The target is a bacterial peptidyl-prolyl cis-trans isomerase.

Target sequence: MSTDNVDELQVIDHTQGEGDEAVSGKSIVVHYSGWLYDEVGTDNKGSKFDSSLDRNDPFSFVLGAGMVIKGWDQGFAGMKVGGKRTLIIPADMGYGAAGAGGVIPPNATLVFEVELLEVRG

Starting minibinder: EVVKKLKELLEELRIVEALVEQADDDDDELAEILIKYFKHLFKEAQKEAIEAVEEGEKDSEIFELFRELHIIRRIFESSVKKKFKKRKKQ

A model of the two together, with the target as the first chain:
Amino acid sequence: MSTDNVDELQVIDHTQGEGDEAVSGKSIVVHYSGWLYDEVGTDNKGSKFDSSLDRNDPFSFVLGAGMVIKGWDQGFAGMKVGGKRTLIIPADMGYGAAGAGGVIPPNATLVFEVELLEVRG
Amino acid sequence: EVVKKLKELLEELRIVEALVEQADDDDDELAEILIKYFKHLFKEAQKEAIEAVEEGEKDSEIFELFRELHIIRRIFESSVKKKFKKRKKQ
């Protein structure tokens, strides 16, 4: 029986941005860091599995297109440039039962800290 | 054609990742070459996928391939960290 009680996307705003709004259909540029969820970890963070900040290389994608996991397509929507959020993403909005190549285990809940840097056409 | 190109780039990325796993732990010169080449291939694949979607392409296979690019990059970075950690700094 899972002790994980995350069953829906949780969006926690830390900073409200002042710039352009991320809307479905637009390309956006972001920074992110991702951890496996840990119920007893500091800020629910377990092992870090990825970070664009560690690479100093912002990430770009078309929002709402299905290019990224569902938790991202829904979690970035409505952010404004300069905004920062934590996204807590249940597995069915992440990588599901399949996980991701030994980096993301099956049925993993994910924690992301994200920042919206730019909205493009 | 975009799908074919993305599949080819993804295959090359997987080969580069495999080379990292096979490399000697102390081969810093090889590590730098593999990291630079991986980054080049990844940026090309990312650009191809984003441009296609911006132009209106809706083929779900492009979306799946784009997500696989994310996964292989994470695997590559994990492998690099385990094999070549901190022997050369920028």

All structures and binding changes here were predicted by computation, and none was confirmed by measurement.

Round 1 made three edits to the starting binder: Ala49Gly, Glu54Tyr and Arg73Asp. Ala49 had grazed the target's Met67, Glu54 had hydrogen-bonded to its Ser27, and Arg73 had rested against its like-charged Arg55. With these in place, the binder was predicted to bind far worse. No reliable complex emerged to explain why, though glycine may have destabilized the second helix.

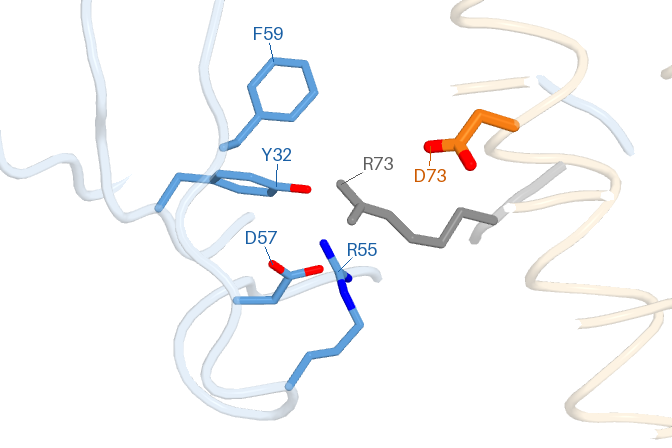
Arg73Asp near the target's Tyr32, Arg55, Asp57 and Phe59, with the old side chain gray, the new one orange and target residues blue. The close-ups each come from a single predicted structure, whose polar contacts are dashed; the description keeps to bonds found in a majority of the models.

Round 2 tried Ala49Phe, Ile50Met and Arg67Thr. Ala49 had sat near target Met67 and Ile50 against target Ser60 and Phe61, while Arg67 had touched the target's Met67 and Val68 and hydrogen-bonded to its Gly66 backbone. The complex was predicted to form far less readily. Its geometry was uncertain, but threonine was probably too short to replace arginine's bond.

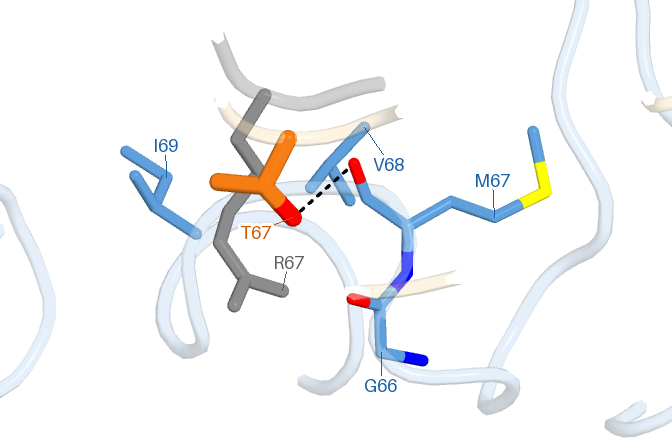
Arg67Thr beside target Gly66, Met67 and Val68.

Round 3 combined Phe42Leu, Ile71Val, Arg74Asp and Glu77Gln. Phe42 had brushed target Phe59, and Ile71 had met target Tyr95 and Ala100. Arg74 had lain against the target's Phe49 and Val103, with a salt bridge to Asp50 and a hydrogen bond to Tyr95, while Glu77 had paired with target Arg55. Predicted binding was about unchanged, so the starting design remained the current lead. Of the new residues, only Gln77 kept a steady contact, with Arg55. The binder's Arg73 took over the bridge to Asp50, perhaps offsetting the losses.

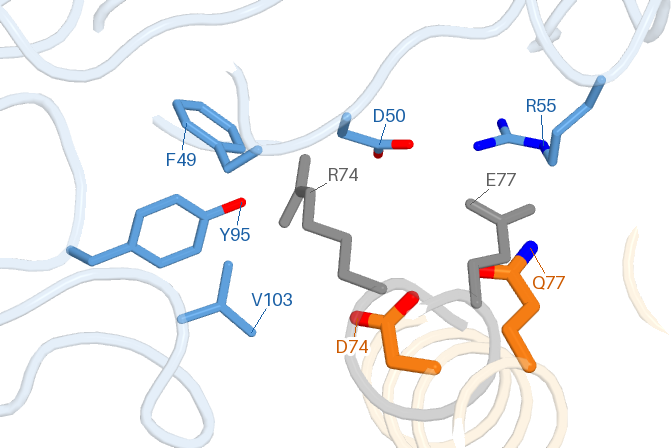
Arg74Asp and Glu77Gln near target Phe49, Asp50, Arg55 and Tyr95.

Round 4 introduced Ala49Arg, Val53Ile and Arg67Phe, at positions that had all touched target Met67, with Val53 also reaching target Val62. Put simply, this binder was expected to stick far less tightly. The model could not place it reliably. Phenylalanine could not have supplied Arg67's hydrogen bond, though crowding at position 49 was another possibility.

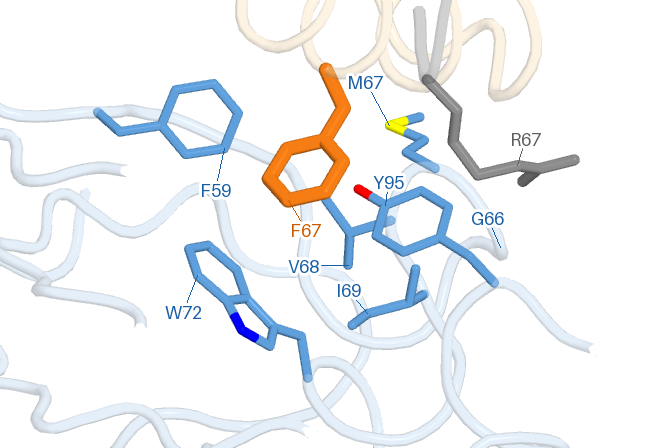
Arg67Phe among target Gly66, Met67, Val68 and Tyr95.

Round 5 brought Lys43Asn, Arg67Tyr, Ile75Val and Glu77Arg. Lys43 and Glu77 had formed salt bridges with the target's Asp57 and Arg55, Arg67 had bonded to its Gly66, and Ile75 had touched its Gly101. Engineered into the current lead, these edits greatly loosened predicted binding. No dependable arrangement was found, plausibly because several polar anchors went at once.

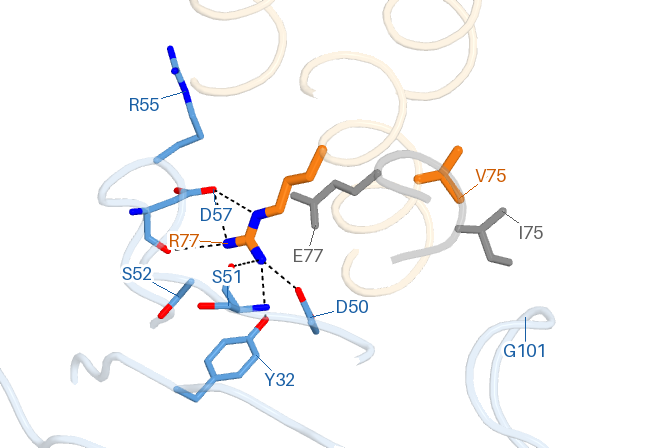
Glu77Arg and Ile75Val near target Asp50, Arg55 and Gly101.

Round 6 tested Leu13Gly, Val53Ile, His70Phe and Lys86Arg. Leu13 and Lys86 had made no lasting target contact, while Val53 had met the target's Val62 and Met67, and His70 its Phe59. The result was a far weaker binder in the prediction, with no trustworthy complex to inspect. Glycine in the first helix may have undermined the fold.

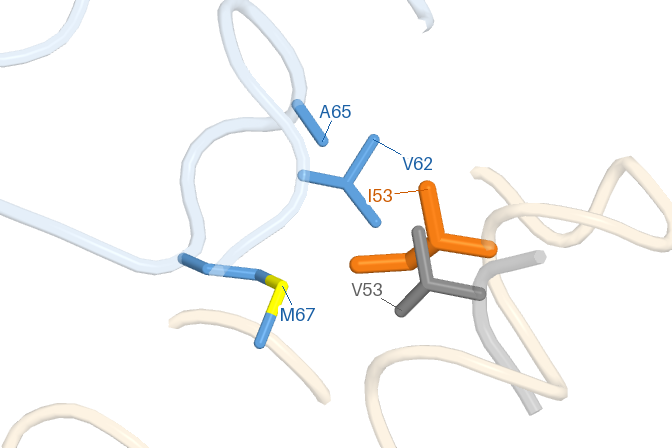
Val53Ile beside target Val62, Ala65 and Met67.

Round 7 paired Phe63Tyr with Glu77Tyr. Phe63 had covered the target's loop from Ala65 to Met67, and Glu77 had sat between its Arg55 and like-charged Asp50. The complex was expected to form about as readily, and the edits were not kept. Tyr63 retained Gly66 and Met67, and Tyr77 leaned on Arg55. Losing both an attraction and a repulsion at position 77 may have evened out.

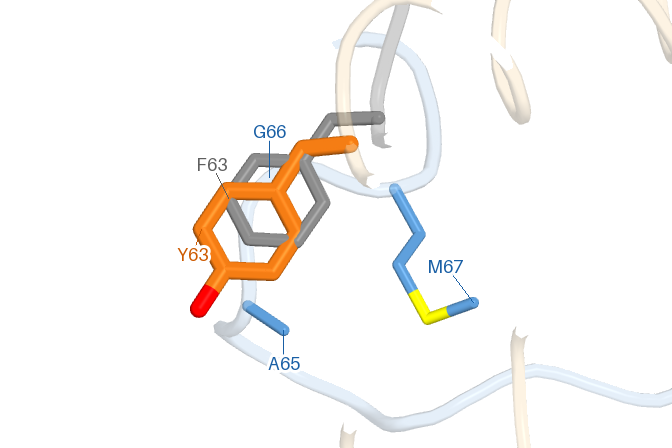
Phe63Tyr against target Ala65, Gly66 and Met67.

In round 8 came Phe66Pro, Arg67Ala and Ile75Tyr. Phe66 had nestled among target Phe59, Phe61 and Met67, Arg67 had held the target's Gly66 backbone, and Ile75 had met its Gly101. The computed verdict was much weaker binding. No convincing complex formed, and a likely contributor was proline, which removed an aromatic anchor and tends to disrupt helices.

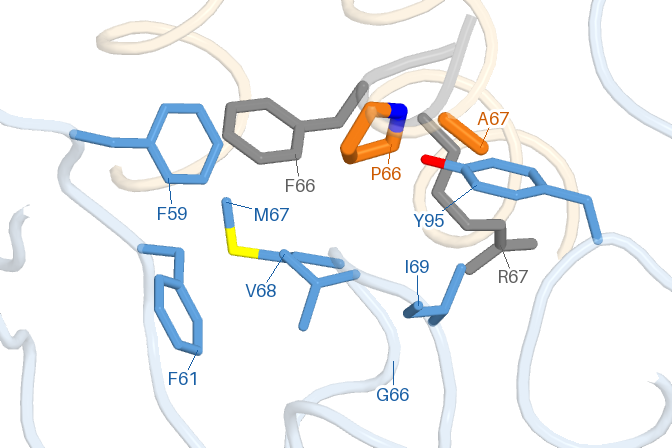
Phe66Pro and Arg67Ala near target Phe59, Phe61, Gly66 and Met67.

Round 9 made Lys39Arg, Arg74Lys and Glu77Arg. Lys39 had lacked a steady partner, while Arg74 and Glu77 had bridged to target Asp50 and Arg55. In short, the binder was predicted to stick less tightly. Its placement was unreliable, but a positive residue facing Arg55 could have turned attraction into repulsion.

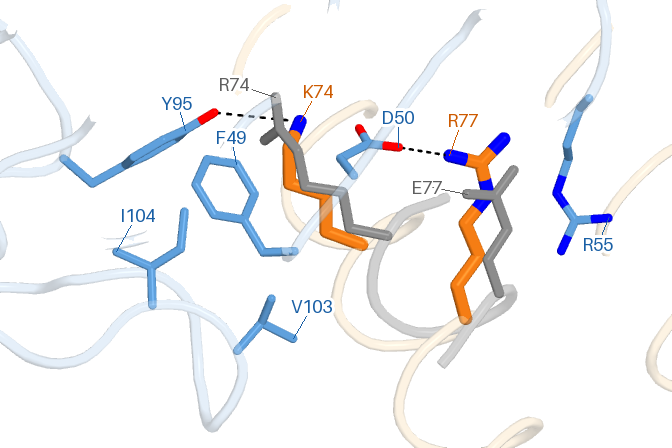
Arg74Lys and Glu77Arg near target Asp50, Arg55 and Tyr95.

Round 10 combined Gln46Glu, Val53Ile, His70Phe and Arg74Leu. Gln46 had skimmed the target's Phe59 and Ser60, Val53 had met its Val62 and Met67, His70 its Phe59, and Arg74 its Phe49, Asp50, Tyr95 and Val103. Built into the starting design, the edits greatly tightened predicted binding, and this became the current lead.

Glu46 hydrogen-bonded to the target's Ser60 backbone, and Ile53 kept valine's partners. Phe70 reached target Tyr32 and Trp72 as well as Phe59, while Leu74 lay against Phe49, Asp50 and Val103 without a salt bridge. This aromatic-rich surface probably suited nonpolar side chains, though no single edit could be credited. Val53Ile and His70Phe had also appeared in round 6, suggesting that the accompanying edits mattered in both rounds.

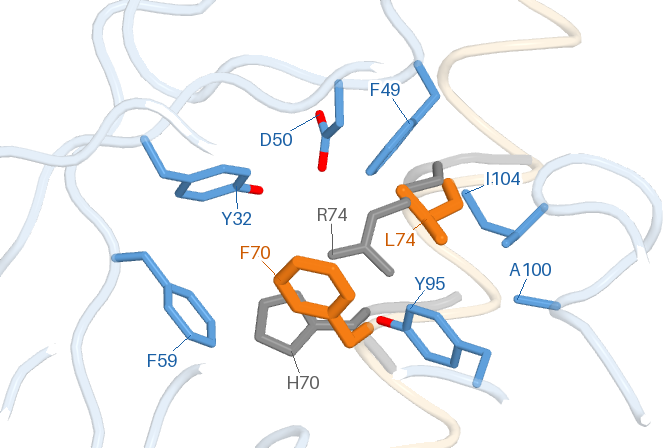
Arg74Leu and His70Phe among target Tyr32, Phe49, Asp50, Phe59 and Tyr95.

Round 11 applied Lys39Phe, Glu46Gln and Ile71Leu. In the current lead, Lys39 had touched the target's Asp57, Glu46 its Ser60, and Ile71 its Tyr95 and Ala100. With these edits, the binder was modelled as binding worse. Phe39 turned to target Arg55, Gln46 kept the backbone bond but lost its close fit to Ser60, and Leu71 kept the same partners. Giving up lysine beside an acidic residue may have contributed.

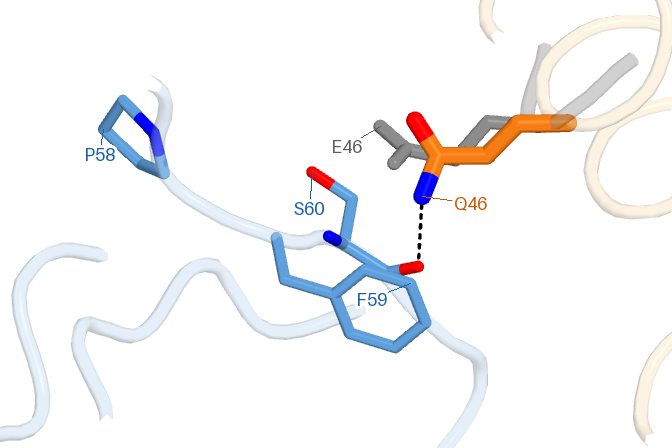
Glu46Gln beside target Pro58, Phe59 and Ser60.

Round 12 tried Phe63Leu, Leu74Arg and Ile75Val. Phe63 had rested on the target's Gly66, Leu74 on its Phe49, Asp50 and Val103, and Ile75 on its Gly101. The complex was predicted to form much less readily. Leu63 touched Gly66 and Met67, Val75 lost steady contact, and Arg74 regained the Asp50 salt bridge but missed Phe49. That bridge may have been worth less than leucine's nonpolar fit.

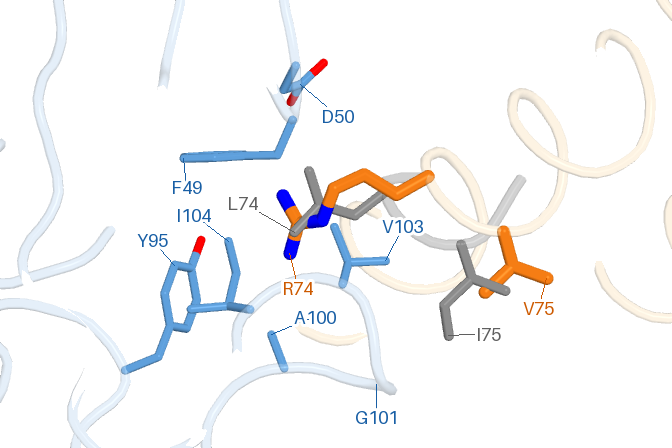
Leu74Arg and Ile75Val near target Phe49, Asp50, Gly101 and Val103.

Round 13 introduced Lys39Tyr, Glu54Arg and Arg67Tyr. Lys39 had met the target's Asp57, Glu54 had grazed its Ser27 and Val62, and Arg67 had held its Gly66 and Val68. The calculation pointed to much weaker binding. Tyr39 moved to target Arg55, Arg54 found no stable partner, and Tyr67 shifted to target Tyr95. The binder's Lys43, Glu46 and position 67 all lost hydrogen bonds to the target backbone, which likely loosened both contacting helices.

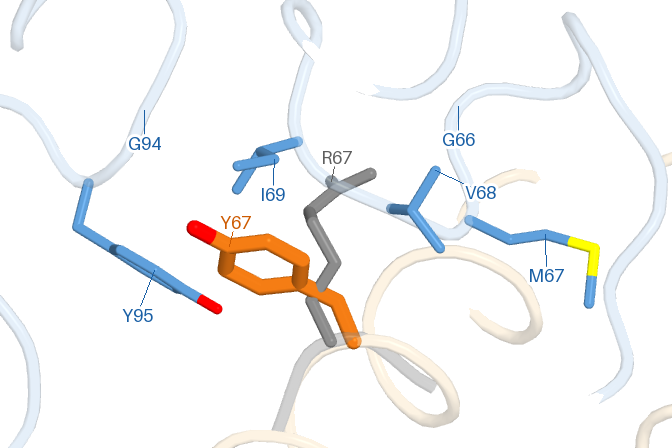
Arg67Tyr near target Gly66, Val68 and Tyr95.

Round 14 paired Ile53Ala with Leu74Phe. Ile53 had covered target Val62 and Met67, and Leu74 target Phe49, Asp50 and Val103. Put plainly, the binder was expected to hold less tightly. Ala53 lost Met67, while Phe74 added target Tyr95, Ala100 and Ile104. Either the ring fitted awkwardly despite its reach, or shrinking position 53 cost more than the ring gained.

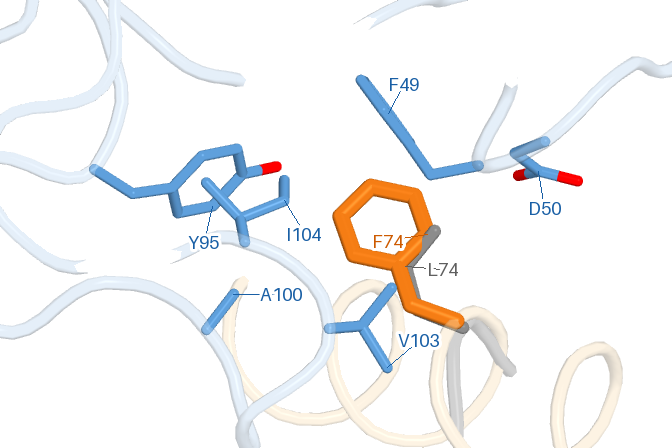
Leu74Phe among target Phe49, Tyr95, Val103 and Ile104.

Round 15 made Phe70Leu, Ile71Phe, Leu74Ile and Glu77Leu. Phe70 had touched the target's Tyr32, Phe59 and Trp72, Ile71 its Tyr95 and Ala100, Leu74 its Phe49, Asp50 and Val103, and Glu77 its Arg55. Added to the current lead, the edits sharply loosened predicted binding. Leu70 lost Tyr32 and Trp72, Ile74 lost Phe49 and Asp50, and Leu77 could form no salt bridge, while Phe71 kept its partners. Shape apparently mattered as well as hydrophobicity.

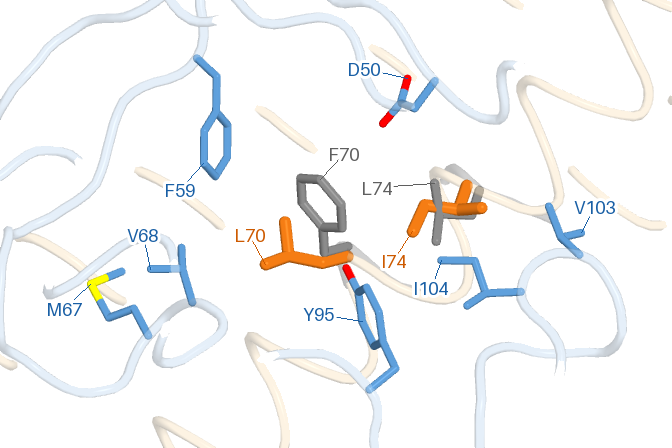
Leu74Ile and Phe70Leu near target Asp50, Phe59, Val68 and Val103.

Round 16 tested Glu54Met, Ile75Val and Ser78Arg. Glu54 had only brushed target Ser27 and Val62, Ile75 had met target Gly101, and Ser78 had skimmed target Val103. With these in place, the binder was predicted to bind better and became the current lead. Met54 settled against the target's Val62 and Gly121, Val75 kept Gly101, and Arg78 lay along Val103 while hydrogen-bonding to the target's Gly102 backbone. Longer reach at both ends of the interface probably helped.

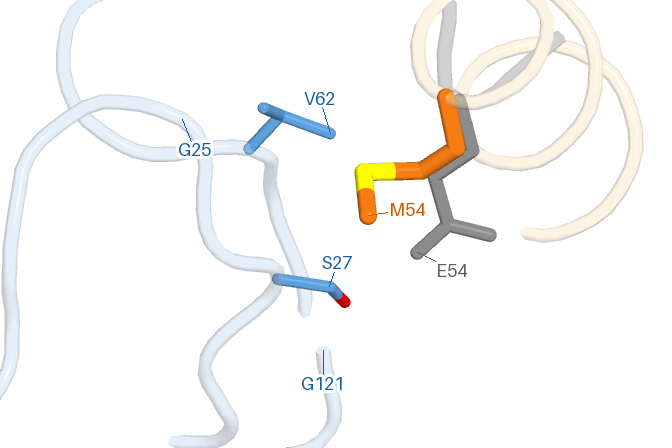
Glu54Met beside target Ser27, Val62 and Gly121.

Round 17 paired Ile50Val with Phe63Pro. Ile50 had spanned the target's strand from Ser60 to Val62, and Phe63 its loop from Ala65 to Met67. The complex was expected to form more readily, and both edits were kept. Val50 retained Phe61 and Val62, and Pro63 retained Gly66 and Met67. The binder's Glu46 gained a further hydrogen bond to Ser60, and its Ile53 and Met54 reached target Ala65 and Ser27. Smaller side chains may have let these neighbors settle closer, with proline tolerated near the start of the third helix.

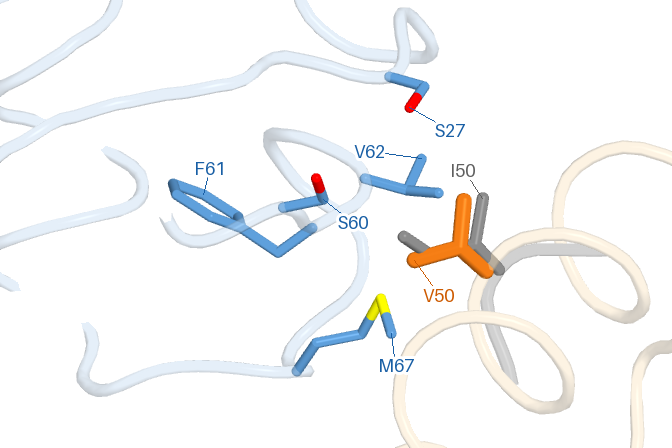
Ile50Val beside target Ser60, Phe61 and Val62.

That design was the best overall, with a confidently modelled interface and far stronger predicted binding than the start. It carried Gln46Glu, Ile50Val, Val53Ile, Glu54Met, Phe63Pro, His70Phe, Arg74Leu, Ile75Val and Ser78Arg.

Final sequence: EVVKKLKELLEELRIVEALVEQADDDDDELAEILIKYFKHLFKEAEKEAVEAIMEGEKDSEIPELFRELFIIRLVFERSVKKKFKKRKKQ

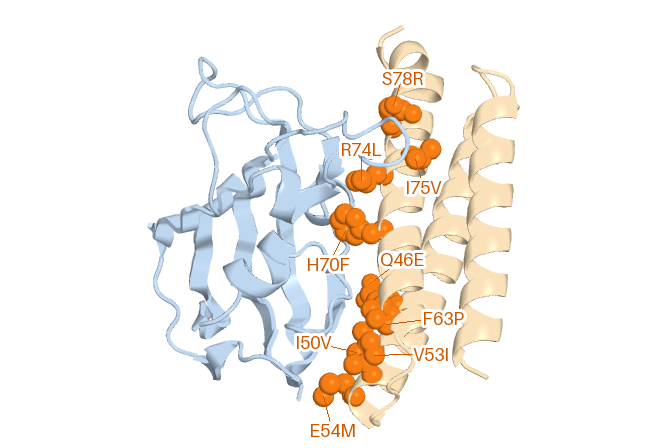
The final complex, with the target pale blue, the binder pale orange and side chains that differ from the start as orange spheres.

Edits always came in groups, so preferences at single positions remain inferences. The predictions favor a well-fitted nonpolar center: binder Phe66 against target Phe59 and Met67, Phe70 among target Tyr32, Phe59 and Trp72, Ile71 against target Tyr95, and Leu74 against target Phe49 and Val103. Around the target's Val62 and Met67, they favor compact Val50 and Pro63 alongside the larger Ile53 and Met54.

Around that center, they favor polar side chains that grip the target backbone: Lys43 to Pro58, Glu46 to Ser60, Arg67 to Gly66 and Arg78 to Gly102. The binder's Lys43 and Arg73 also paired with target Asp57, and its Glu77 with target Arg55, although that last bridge looked dispensable in the starting design.

The predictions argue against replacing the binder's Arg67 or Ala49, since every design that did so fared far worse. They also disfavor arginine at 77, aromatic residues at 39, glycine or proline well inside a helix, and trading Leu74 for a salt bridge or a bulkier ring.